A helix studded with lysine and arginine is an awkward surface to grip. These side chains end in positive charges that prefer water or an acidic partner, yet their long stems are greasy, so a binder has to accommodate both kinds of chemistry. That is the problem posed by this site on a MADF domain-containing protein from Aquarana catesbeiana, where basic residues share a face with tryptophan and isoleucine.

Target sequence: MAESEQVHNSSNEEEESPEQETSRSRRRRFKASNMSFVEMVEMVDILKRADYDGKYGPYTNPNERKAKIMIKVVKSLRWNFGVGQSKEQLRKRWSDLKLRQHNQYRRIKKVLLKSK

Starting minibinder, 87 residues: MSKKEEFKEVFEKIRKAGSSEEMEELIREFEENIDDPLLAHEYFSEILDDFFEFIQSLSEEERKKYSPALDRIWNLYDYLFSLVLSM

The two are predicted to dock like this:
Amino acid sequence: MAESEQVHNSSNEEEESPEQETSRSRRRRFKASNMSFVEMVEMVDILKRADYDGKYGPYTNPNERKAKIMIKVVKSLRWNFGVGQSKEQLRKRWSDLKLRQHNQYRRIKKVLLKSK
Amino acid sequence: MSKKEEFKEVFEKIRKAGSSEEMEELIREFEENIDDPLLAHEYFSEILDDFFEFIQSLSEEERKKYSPALDRIWNLYDYLFSLVLSM
């Protein structure tokens, strides 16, 4: 049914930024990989626990800090689920969850609250 | 010998270890010699990529030999990551 598509524009941002789809982009996934719900839970858990967005900063060398946090997510997904994601794909997924996929983000946070 | 090269030597010994018990002893010795968690995390992060690539080059059966060591290595990385972020 088209009603769920009307509420969610999550795929638009991924398709509206295709200029990185050149030969260099072929060494990586052409577009952001679909992430399973459990994989997104793992990503969000790491990003929130680490204060990736810097809400409780300021932090020394914030860009370097953010890179370390994303590396942790990449390694955790590889280790726990056997999946490969680039830091760029994860940054986009995080942005989409926060800005455009509020219902899904809420569901993820609910799971994390229960697993404490 | 630089601290980074000492870290690399430990992982090379782990690659060559003949048993899971030997691997865990090497990891334990490594843990005991960490005196700078920021530098340790940085070197560990670099070395972990090479180690994962090595493990992925192995068959599933061969990879099972490393499973206990991988768990301990991951827990150590997670611990160092937490210390670095709390600074």
């Amino acid at each position: 049914m088209a009603e769920s598509e009307q509420v969610h524009n999550s795929s638009n941002e991924e398709e509206e930024s295709p200029e990185q789809e050149t030969s260099r982009s072929r060494r990586r996934r052409f577009k952001a990989s679909n992430m399973s719900f459990v994989e997104m839970v793992e990503m969000v858990d790491i990003l929130k626990r680490a204060d990736y967005d810097g809400k409780y900063g300021p932090y020394t060398n914030p860009n370097e800090r953010k890179a370390k946090i994303m590396i942790k997510v990449v390694k955790s997904l590889r280790w726990n689920f056997g999946v490969g994601q680039s830091k760029e794909q994860l940054r986009k997924r995080w942005s989409d969850l926060k800005l455009r996929q509020h219902n899904q983000y809420r569901r993820i946070k609910k799971v994390l609250l229960k697993s404490k | 010998m630089s601290k980074k090269e000492e870290f690399k030597e430990v992982f090379e010994k782990i690659r060559k270890a003949g048993s899971s018990e030997e691997m865990e002893e090497l990891i334990r010795e490594f843990e005991e010699n960490i005196d700078d968690p920021l530098l340790a995390h940085e070197y560990f992060s670099e070395i972990l990529d090479d180690f994962f690539e090595f493990i992925q080059s192995l068959s599933e059966e061969e990879r099972k030999k490393y499973s206990p060591a991988l768990d301990r290595i991951w827990n150590l990385y997670d611990y160092l990551f937490s210390l670095v972020l709390s600074m």

The starting design, our initial lead, meets the target with helices 3 and 4. Binder Asp49 and Asp78 form salt bridges with target Lys75 and Lys72, respectively, while aromatic and aliphatic side chains cover the stretch from target Arg65 to Trp79. All structures and binding outcomes here are computed by a prediction model, not measured. Replacements always refer to the binder.

## Mutant 1: positions 52 and 56

Together, p.Phe52Tyr and p.Gln56Glu in helix 3 come out ahead in the prediction. Phe52 rested against target Lys75 and Trp79; tyrosine lies against Arg78 and Trp79 and hydrogen bonds to the Arg78 backbone. Gln56 only grazed that arginine, whereas glutamate forms a salt bridge with it. Either replacement could contribute, and both carry forward in the current lead.

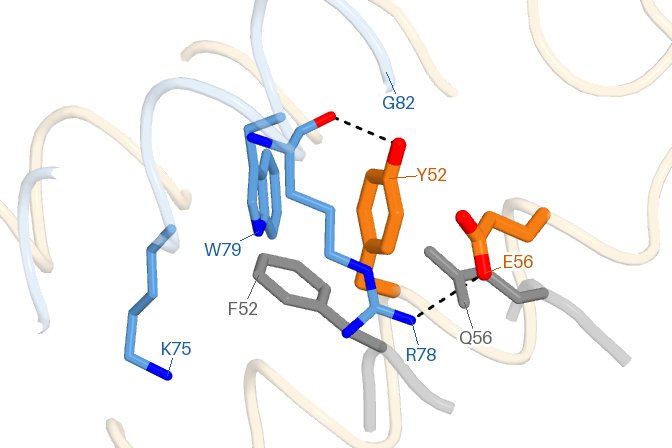
The p.Phe52Tyr and p.Gln56Glu replacements, with old side chains in gray, new ones in orange, and target Lys75, Arg78, Trp79 and Gly82 in blue. Each close-up shows one of several predicted models, with close polar atoms joined by dashes; the description keeps to bonds found in a majority of the models.

## Mutant 2: positions 48 and 81

Combining p.Leu48Ala with p.Phe81Glu is predicted to make binding far worse. In the current lead, Leu48 on helix 3 touches target Trp79, and Phe81 on helix 4 covers target Ile69 and Lys72. Both replacements remove nonpolar surface, which may be why the mutant has no reliable placement, but their effects cannot be separated here.

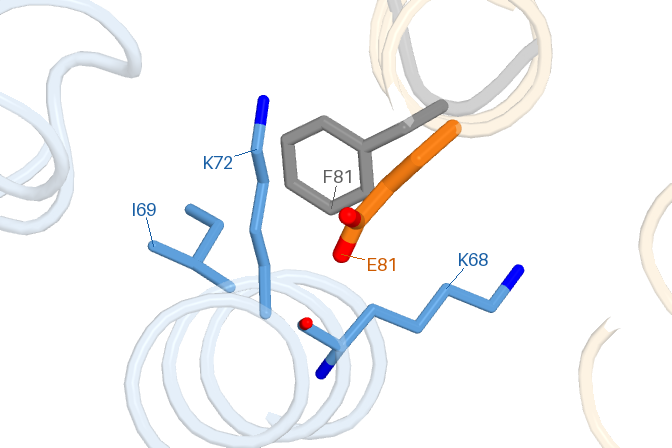
The p.Phe81Glu replacement, overlaid on the lead's pose near target Lys68, Ile69 and Lys72.

## Mutant 3: positions 48 and 52

The predicted effect of p.Leu48Glu with p.Tyr52Met is strongly negative, and the binding geometry becomes uncertain. Both original residues lean on target Trp79. Glutamate would bring a charge beside that ring, while methionine gives up tyrosine's flat face and its hydrogen bond to target Arg78. Either could be costly.

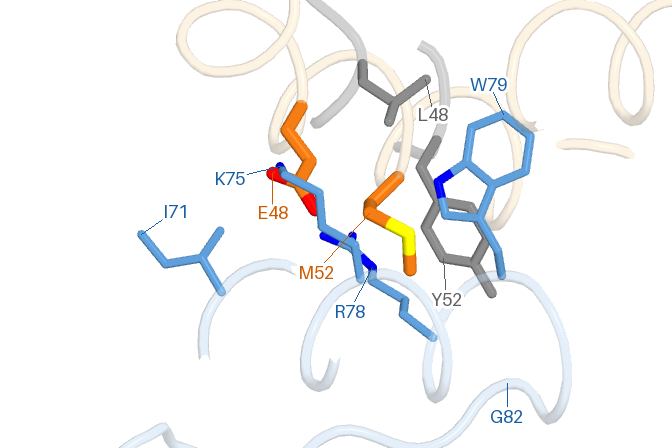
The p.Leu48Glu and p.Tyr52Met replacements on the lead's pose, with target Ile71, Lys75, Arg78 and Trp79.

## Mutant 4: positions 11 and 74

A mutant carrying p.Phe11Leu and p.Trp74Asn falls far behind in the prediction, with no trustworthy complex. Trp74 on helix 4 spans target Lys72, Lys75, Ser76 and Trp79, a patch that small, polar asparagine is unlikely to cover. Phe11 on helix 1 makes no lasting target contact, though an effect through the binder's fold remains possible.

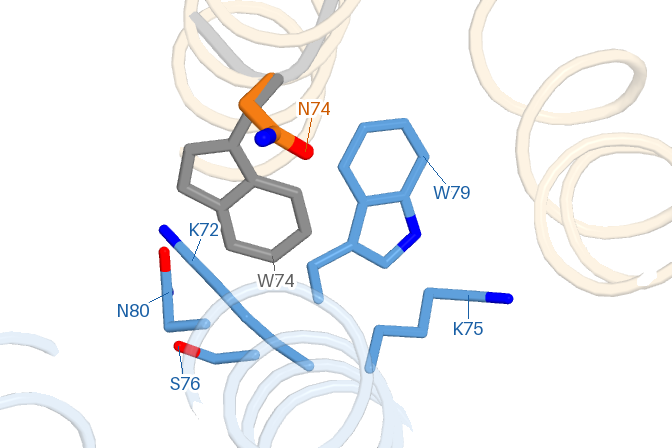
The p.Trp74Asn replacement on the lead's pose, among target Lys72, Lys75, Ser76, Trp79 and Asn80.

## Mutant 5: positions 52 and 81

Pairing p.Tyr52Ile with p.Phe81Gln is computed to be unfavorable. The binder shifts to a different pose: position 52 leaves target Arg78 and Trp79 for Ser95 and Leu99, and position 81 leaves target Ile69 and Lys72 for Glu88. The move suggests that one or both aromatic rings help hold the binder at its original site.

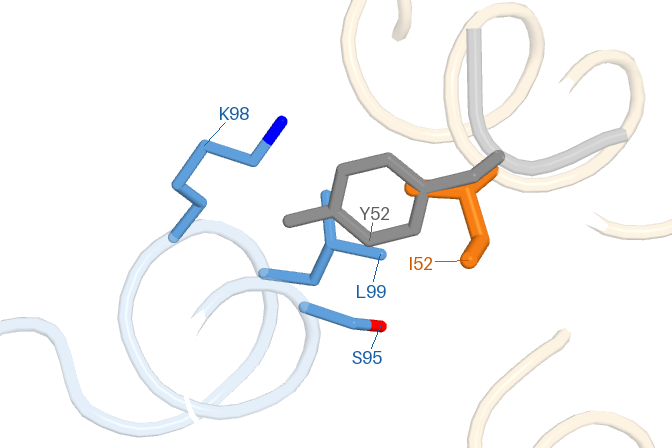
The p.Tyr52Ile replacement near target Ser95, Lys98 and Leu99, with the old binder overlaid on the new pose.

## Mutant 6: position 81

On its own, p.Phe81Glu is expected to hurt greatly. An acid might seem a natural partner for target Lys72, but the phenyl ring it replaces lies against both that lysine and nonpolar Ile69. No convincing pose emerges, suggesting that this spot needs hydrophobic cover more than an opposite charge.

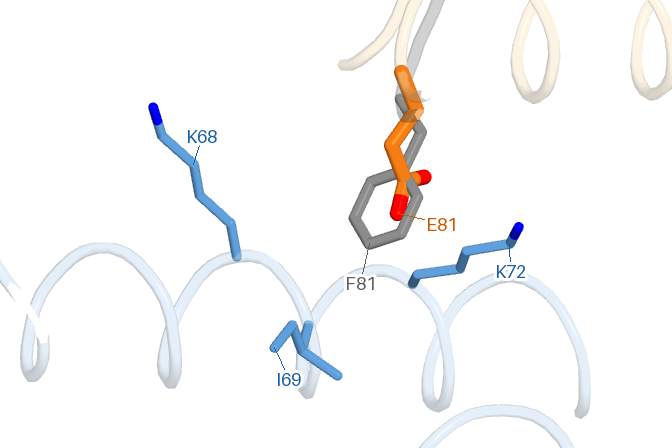
The p.Phe81Glu replacement beside target Lys68, Ile69 and Lys72, shown on the lead's pose.

## Mutant 7: position 56

Restoring glutamine with p.Glu56Gln comes out behind in the prediction. The amide is about the size of glutamate but cannot form its salt bridge with target Arg78, and the binder's placement becomes doubtful. Because Tyr52 stays, this comparison isolates position 56 and suggests that its charge matters in the current lead.

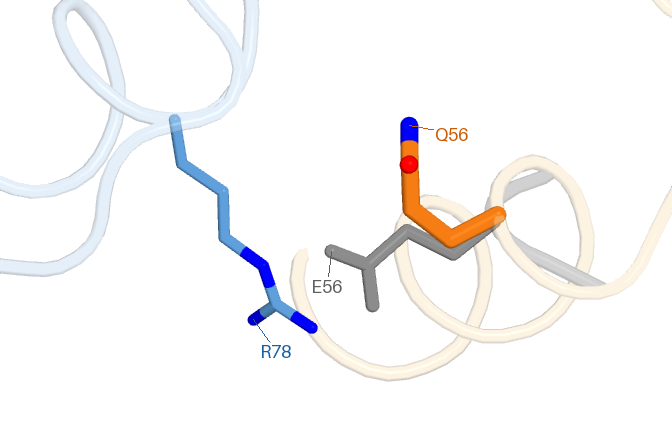
The p.Glu56Gln replacement and target Arg78, shown on the lead's pose.

## Mutant 8: position 52

With p.Tyr52His, the design is predicted to bind far worse. Histidine is aromatic and can hydrogen bond, but it is shorter and more polar than tyrosine. It may be unable to reach the backbone of target Arg78 while covering Trp79, although there is no dependable structure to confirm this.

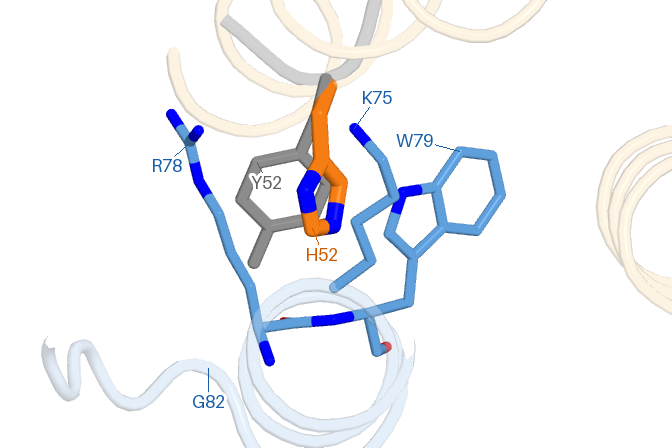
The p.Tyr52His replacement on the lead's pose, with target Lys75, Arg78, Trp79 and Gly82.

## Mutant 9: positions 48 and 81

The combination of p.Leu48Val and p.Phe81Glu is computed to be highly unfavorable, leaving the pose unresolved. Valine keeps a shorter nonpolar group where leucine met target Trp79. Its own effect is hidden, since putting glutamate in place of the ring on target Ile69 and Lys72 already produces a large drop.

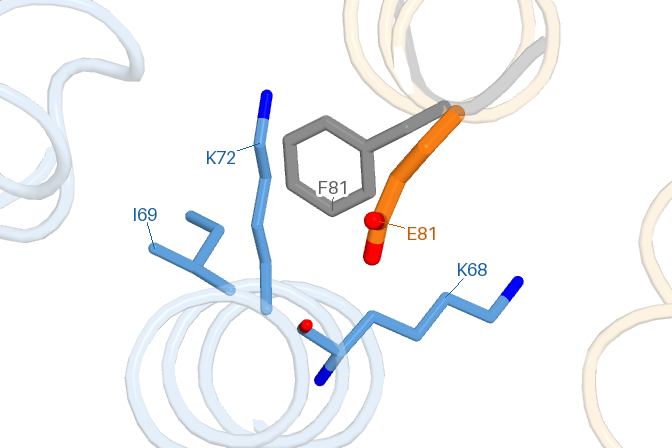
The p.Phe81Glu part of this mutant on the lead's pose, near target Lys68, Ile69 and Lys72.

## Mutant 10: position 52

For p.Tyr52Asp, the predicted effect is sharply negative, and no clear binding mode remains. Target Arg78 is nearby, but tyrosine uses its backbone and nonpolar surface, along with Trp79. A short carboxylate probably replaces neither the packing nor the hydrogen bond.

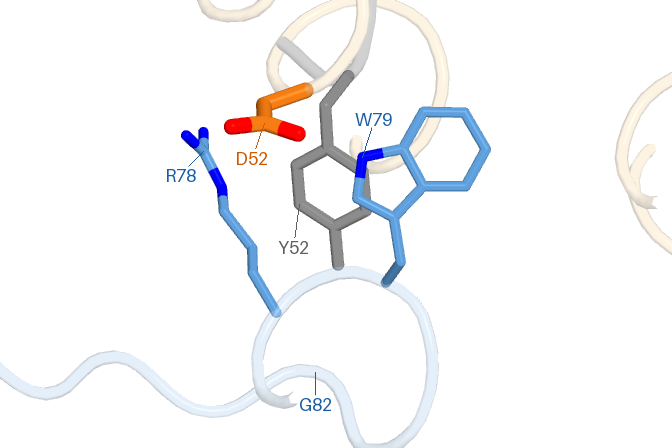
The p.Tyr52Asp replacement on the lead's pose, beside target Arg78, Trp79 and Gly82.

## Mutant 11: positions 81 and 87

Introducing p.Phe81Glu with p.Met87Gln leaves the design far behind in the prediction, without a credible pose. Met87, in the binder's terminal loop, has no consistent target contact in the current lead. Losing the ring against target Ile69 and Lys72 could account for the result, so we learn little about glutamine.

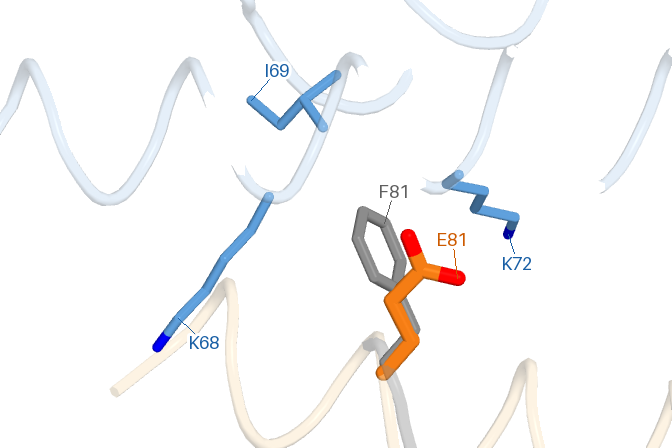
Target Lys68, Ile69 and Lys72 around p.Phe81Glu, overlaid on the lead's pose.

## Mutant 12: position 85

The replacement p.Leu85Val, near the end of helix 4, is expected to help greatly. Leucine touched target Ala50, Arg65 and Ile69. Valine keeps the Ile69 contact, and its backbone hydrogen bonds to Arg65. Binder Phe81 now reaches target Ala50, and the backbone of binder Met87 hydrogen bonds with Thr60 in a target loop.

The shorter side chain may let this end of the binder settle closer. Val85 joins Tyr52 and Glu56 in the current lead.

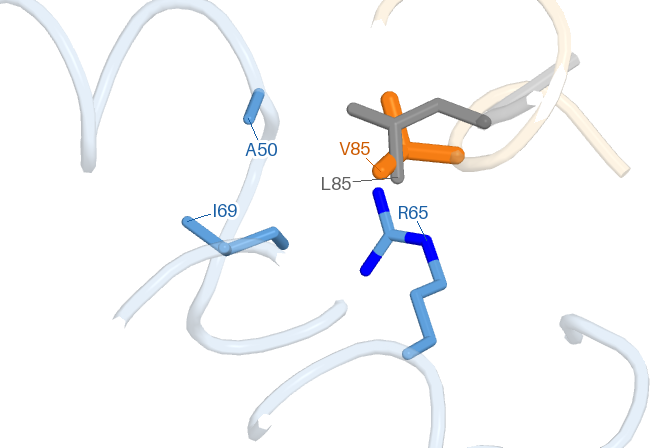
The p.Leu85Val replacement with target Ala50, Arg65 and Ile69.

## Mutant 13: position 48

Against the updated lead, p.Leu48Asp is predicted to bind much worse. Aspartate trades leucine's contact with target Trp79 for a salt bridge to Lys75, and binder Ile55 now touches Trp79. Meanwhile, binder Asp49 loses its own bridge to Lys75, Ser45 loses a hydrogen bond to that lysine, and Tyr52 loses its bond to target Arg78. The new acid appears to compete for a charge that already has a partner.

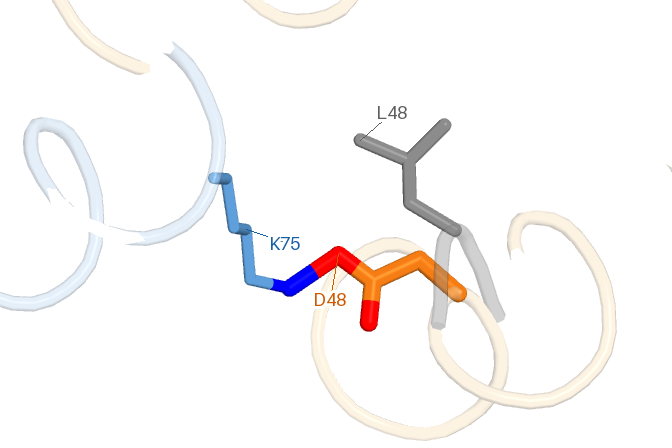
The p.Leu48Asp replacement and target Lys75, with the old binder overlaid on the new pose.

## Mutant 14: position 81

In the Val85 background, p.Phe81Glu has a strongly negative predicted effect. Phe81 now covers target Ala50 as well as Ile69 and Lys72, a setting that seems poorly suited to a carboxylate. The mutant cannot be placed with any certainty.

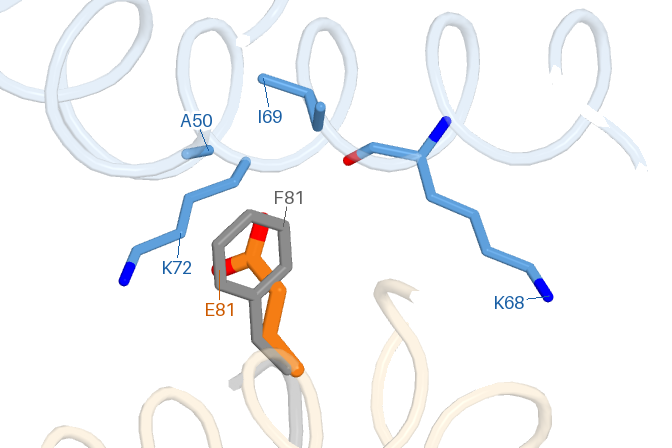
The p.Phe81Glu replacement on the lead's pose, with target Ala50, Lys68, Ile69 and Lys72.

## Mutant 15: position 77

Removing a hydroxyl from helix 4 with p.Tyr77Phe is computed to be very unfavorable, and the pose becomes unreliable. Tyr77 lies along target Lys72 and Lys75, which phenylalanine should also be able to do. The contacts do not explain so large a loss.

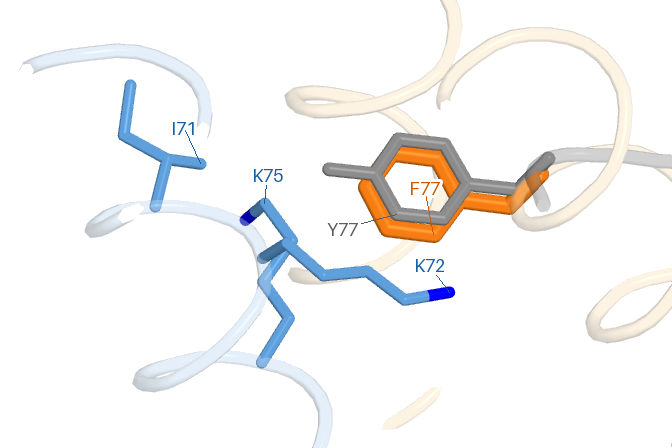
The p.Tyr77Phe replacement with target Ile71, Lys72 and Lys75.

## Mutant 16: positions 70 and 77

Together, p.Leu70Met and p.Tyr77Val are expected to hurt badly, and they yield no well-defined complex. Leu70 on helix 4 sits against target Trp79, where methionine would be more flexible. Valine probably lacks tyrosine's reach across target Lys72 and Lys75. Position 77 is already sensitive to change, but neither replacement is isolated here.

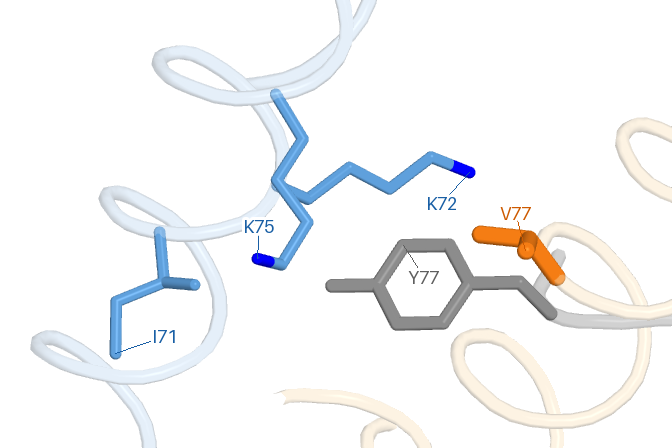
The p.Tyr77Val replacement on the lead's pose, near target Ile71, Lys72 and Lys75.

## Mutant 17: position 55

On helix 3, p.Ile55Arg comes out ahead in the prediction. Isoleucine had no persistent target contact, whereas arginine lies against target Trp79 and hydrogen bonds to its backbone. Its length and hydrogen-bond donors may outweigh the cost of adding positive charge near a basic surface.

The surroundings adjust too. Binder Leu48, Phe51 and Trp74 pick up contacts with target Lys75, Trp79 and Lys72, respectively. Binder Ser45 loses a hydrogen bond to Lys75, and target Arg78 loses both its bond from Tyr52 and its bridge to Glu56. Arg55 is kept in the current lead.

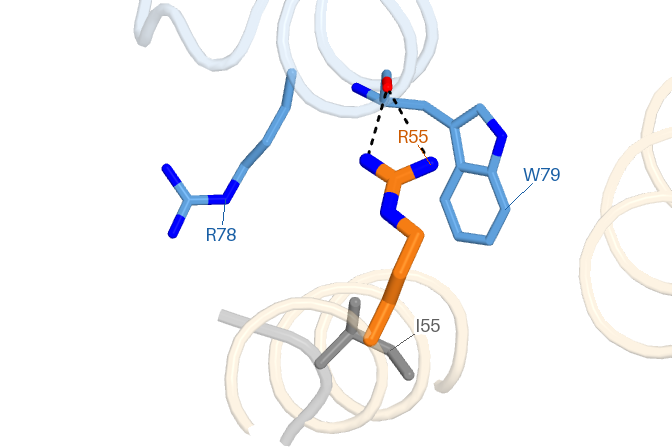
The p.Ile55Arg replacement with target Arg78 and Trp79.

## Mutant 18: position 81

With Arg55 in place, p.Phe81Glu is predicted to bind far worse and gives no dependable pose. The contacts gained around target Trp79 apparently cannot make up for removing the ring from target Ala50, Ile69 and Lys72.

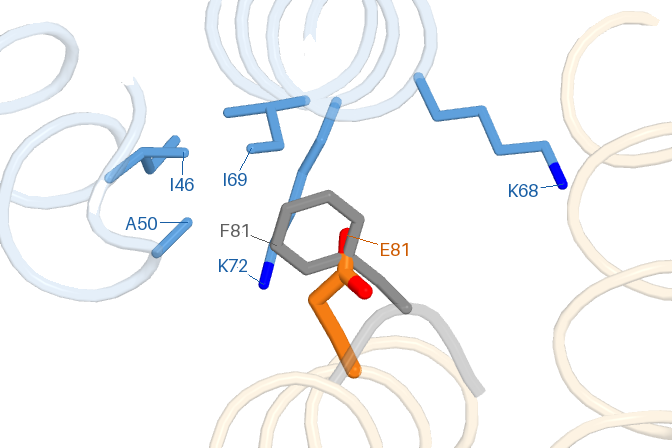
The p.Phe81Glu replacement with target Ile46, Ala50, Lys68, Ile69 and Lys72.

## What the predictions favor

The best design overall is mutant 17, which carries p.Phe52Tyr, p.Ile55Arg, p.Gln56Glu and p.Leu85Val. It is predicted to bind far better than the start, with a confidently modelled interface.

Final sequence: MSKKEEFKEVFEKIRKAGSSEEMEELIREFEENIDDPLLAHEYFSEILDDFYEFRESLSEEERKKYSPALDRIWNLYDYLFSLVVSM

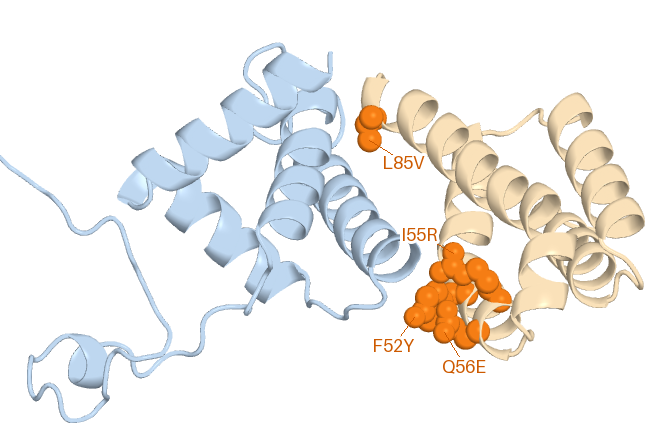
The final complex, with the target in pale blue, the binder in pale orange and side chains that differ from the start as orange spheres.

The predictions favor broad aromatic cover of the target helix. Binder Phe81 lies over target Ala50, Ile69 and Lys72, Tyr77 over Lys72 and Lys75, and Tyr52 over Arg78 and Trp79, and single replacements support keeping each. Binder Trp74 and Leu70 also meet Trp79, though they are changed only alongside other residues. At the edges, the favored side chains are a compact valine at 85 and a long arginine at 55 that reaches the target backbone.

Acids fit around this nonpolar center. In the final model, binder Asp49, Asp78 and Glu53 pair with target Lys75, Lys72 and Arg78, respectively. Glu56 is favored in an earlier lead, although its bridge does not persist. The predictions argue against shrinking Tyr52, removing the Tyr77 hydroxyl, or placing acids at 48, 52 or 81: even on this positively charged target, those positions favor side chains that provide nonpolar contact.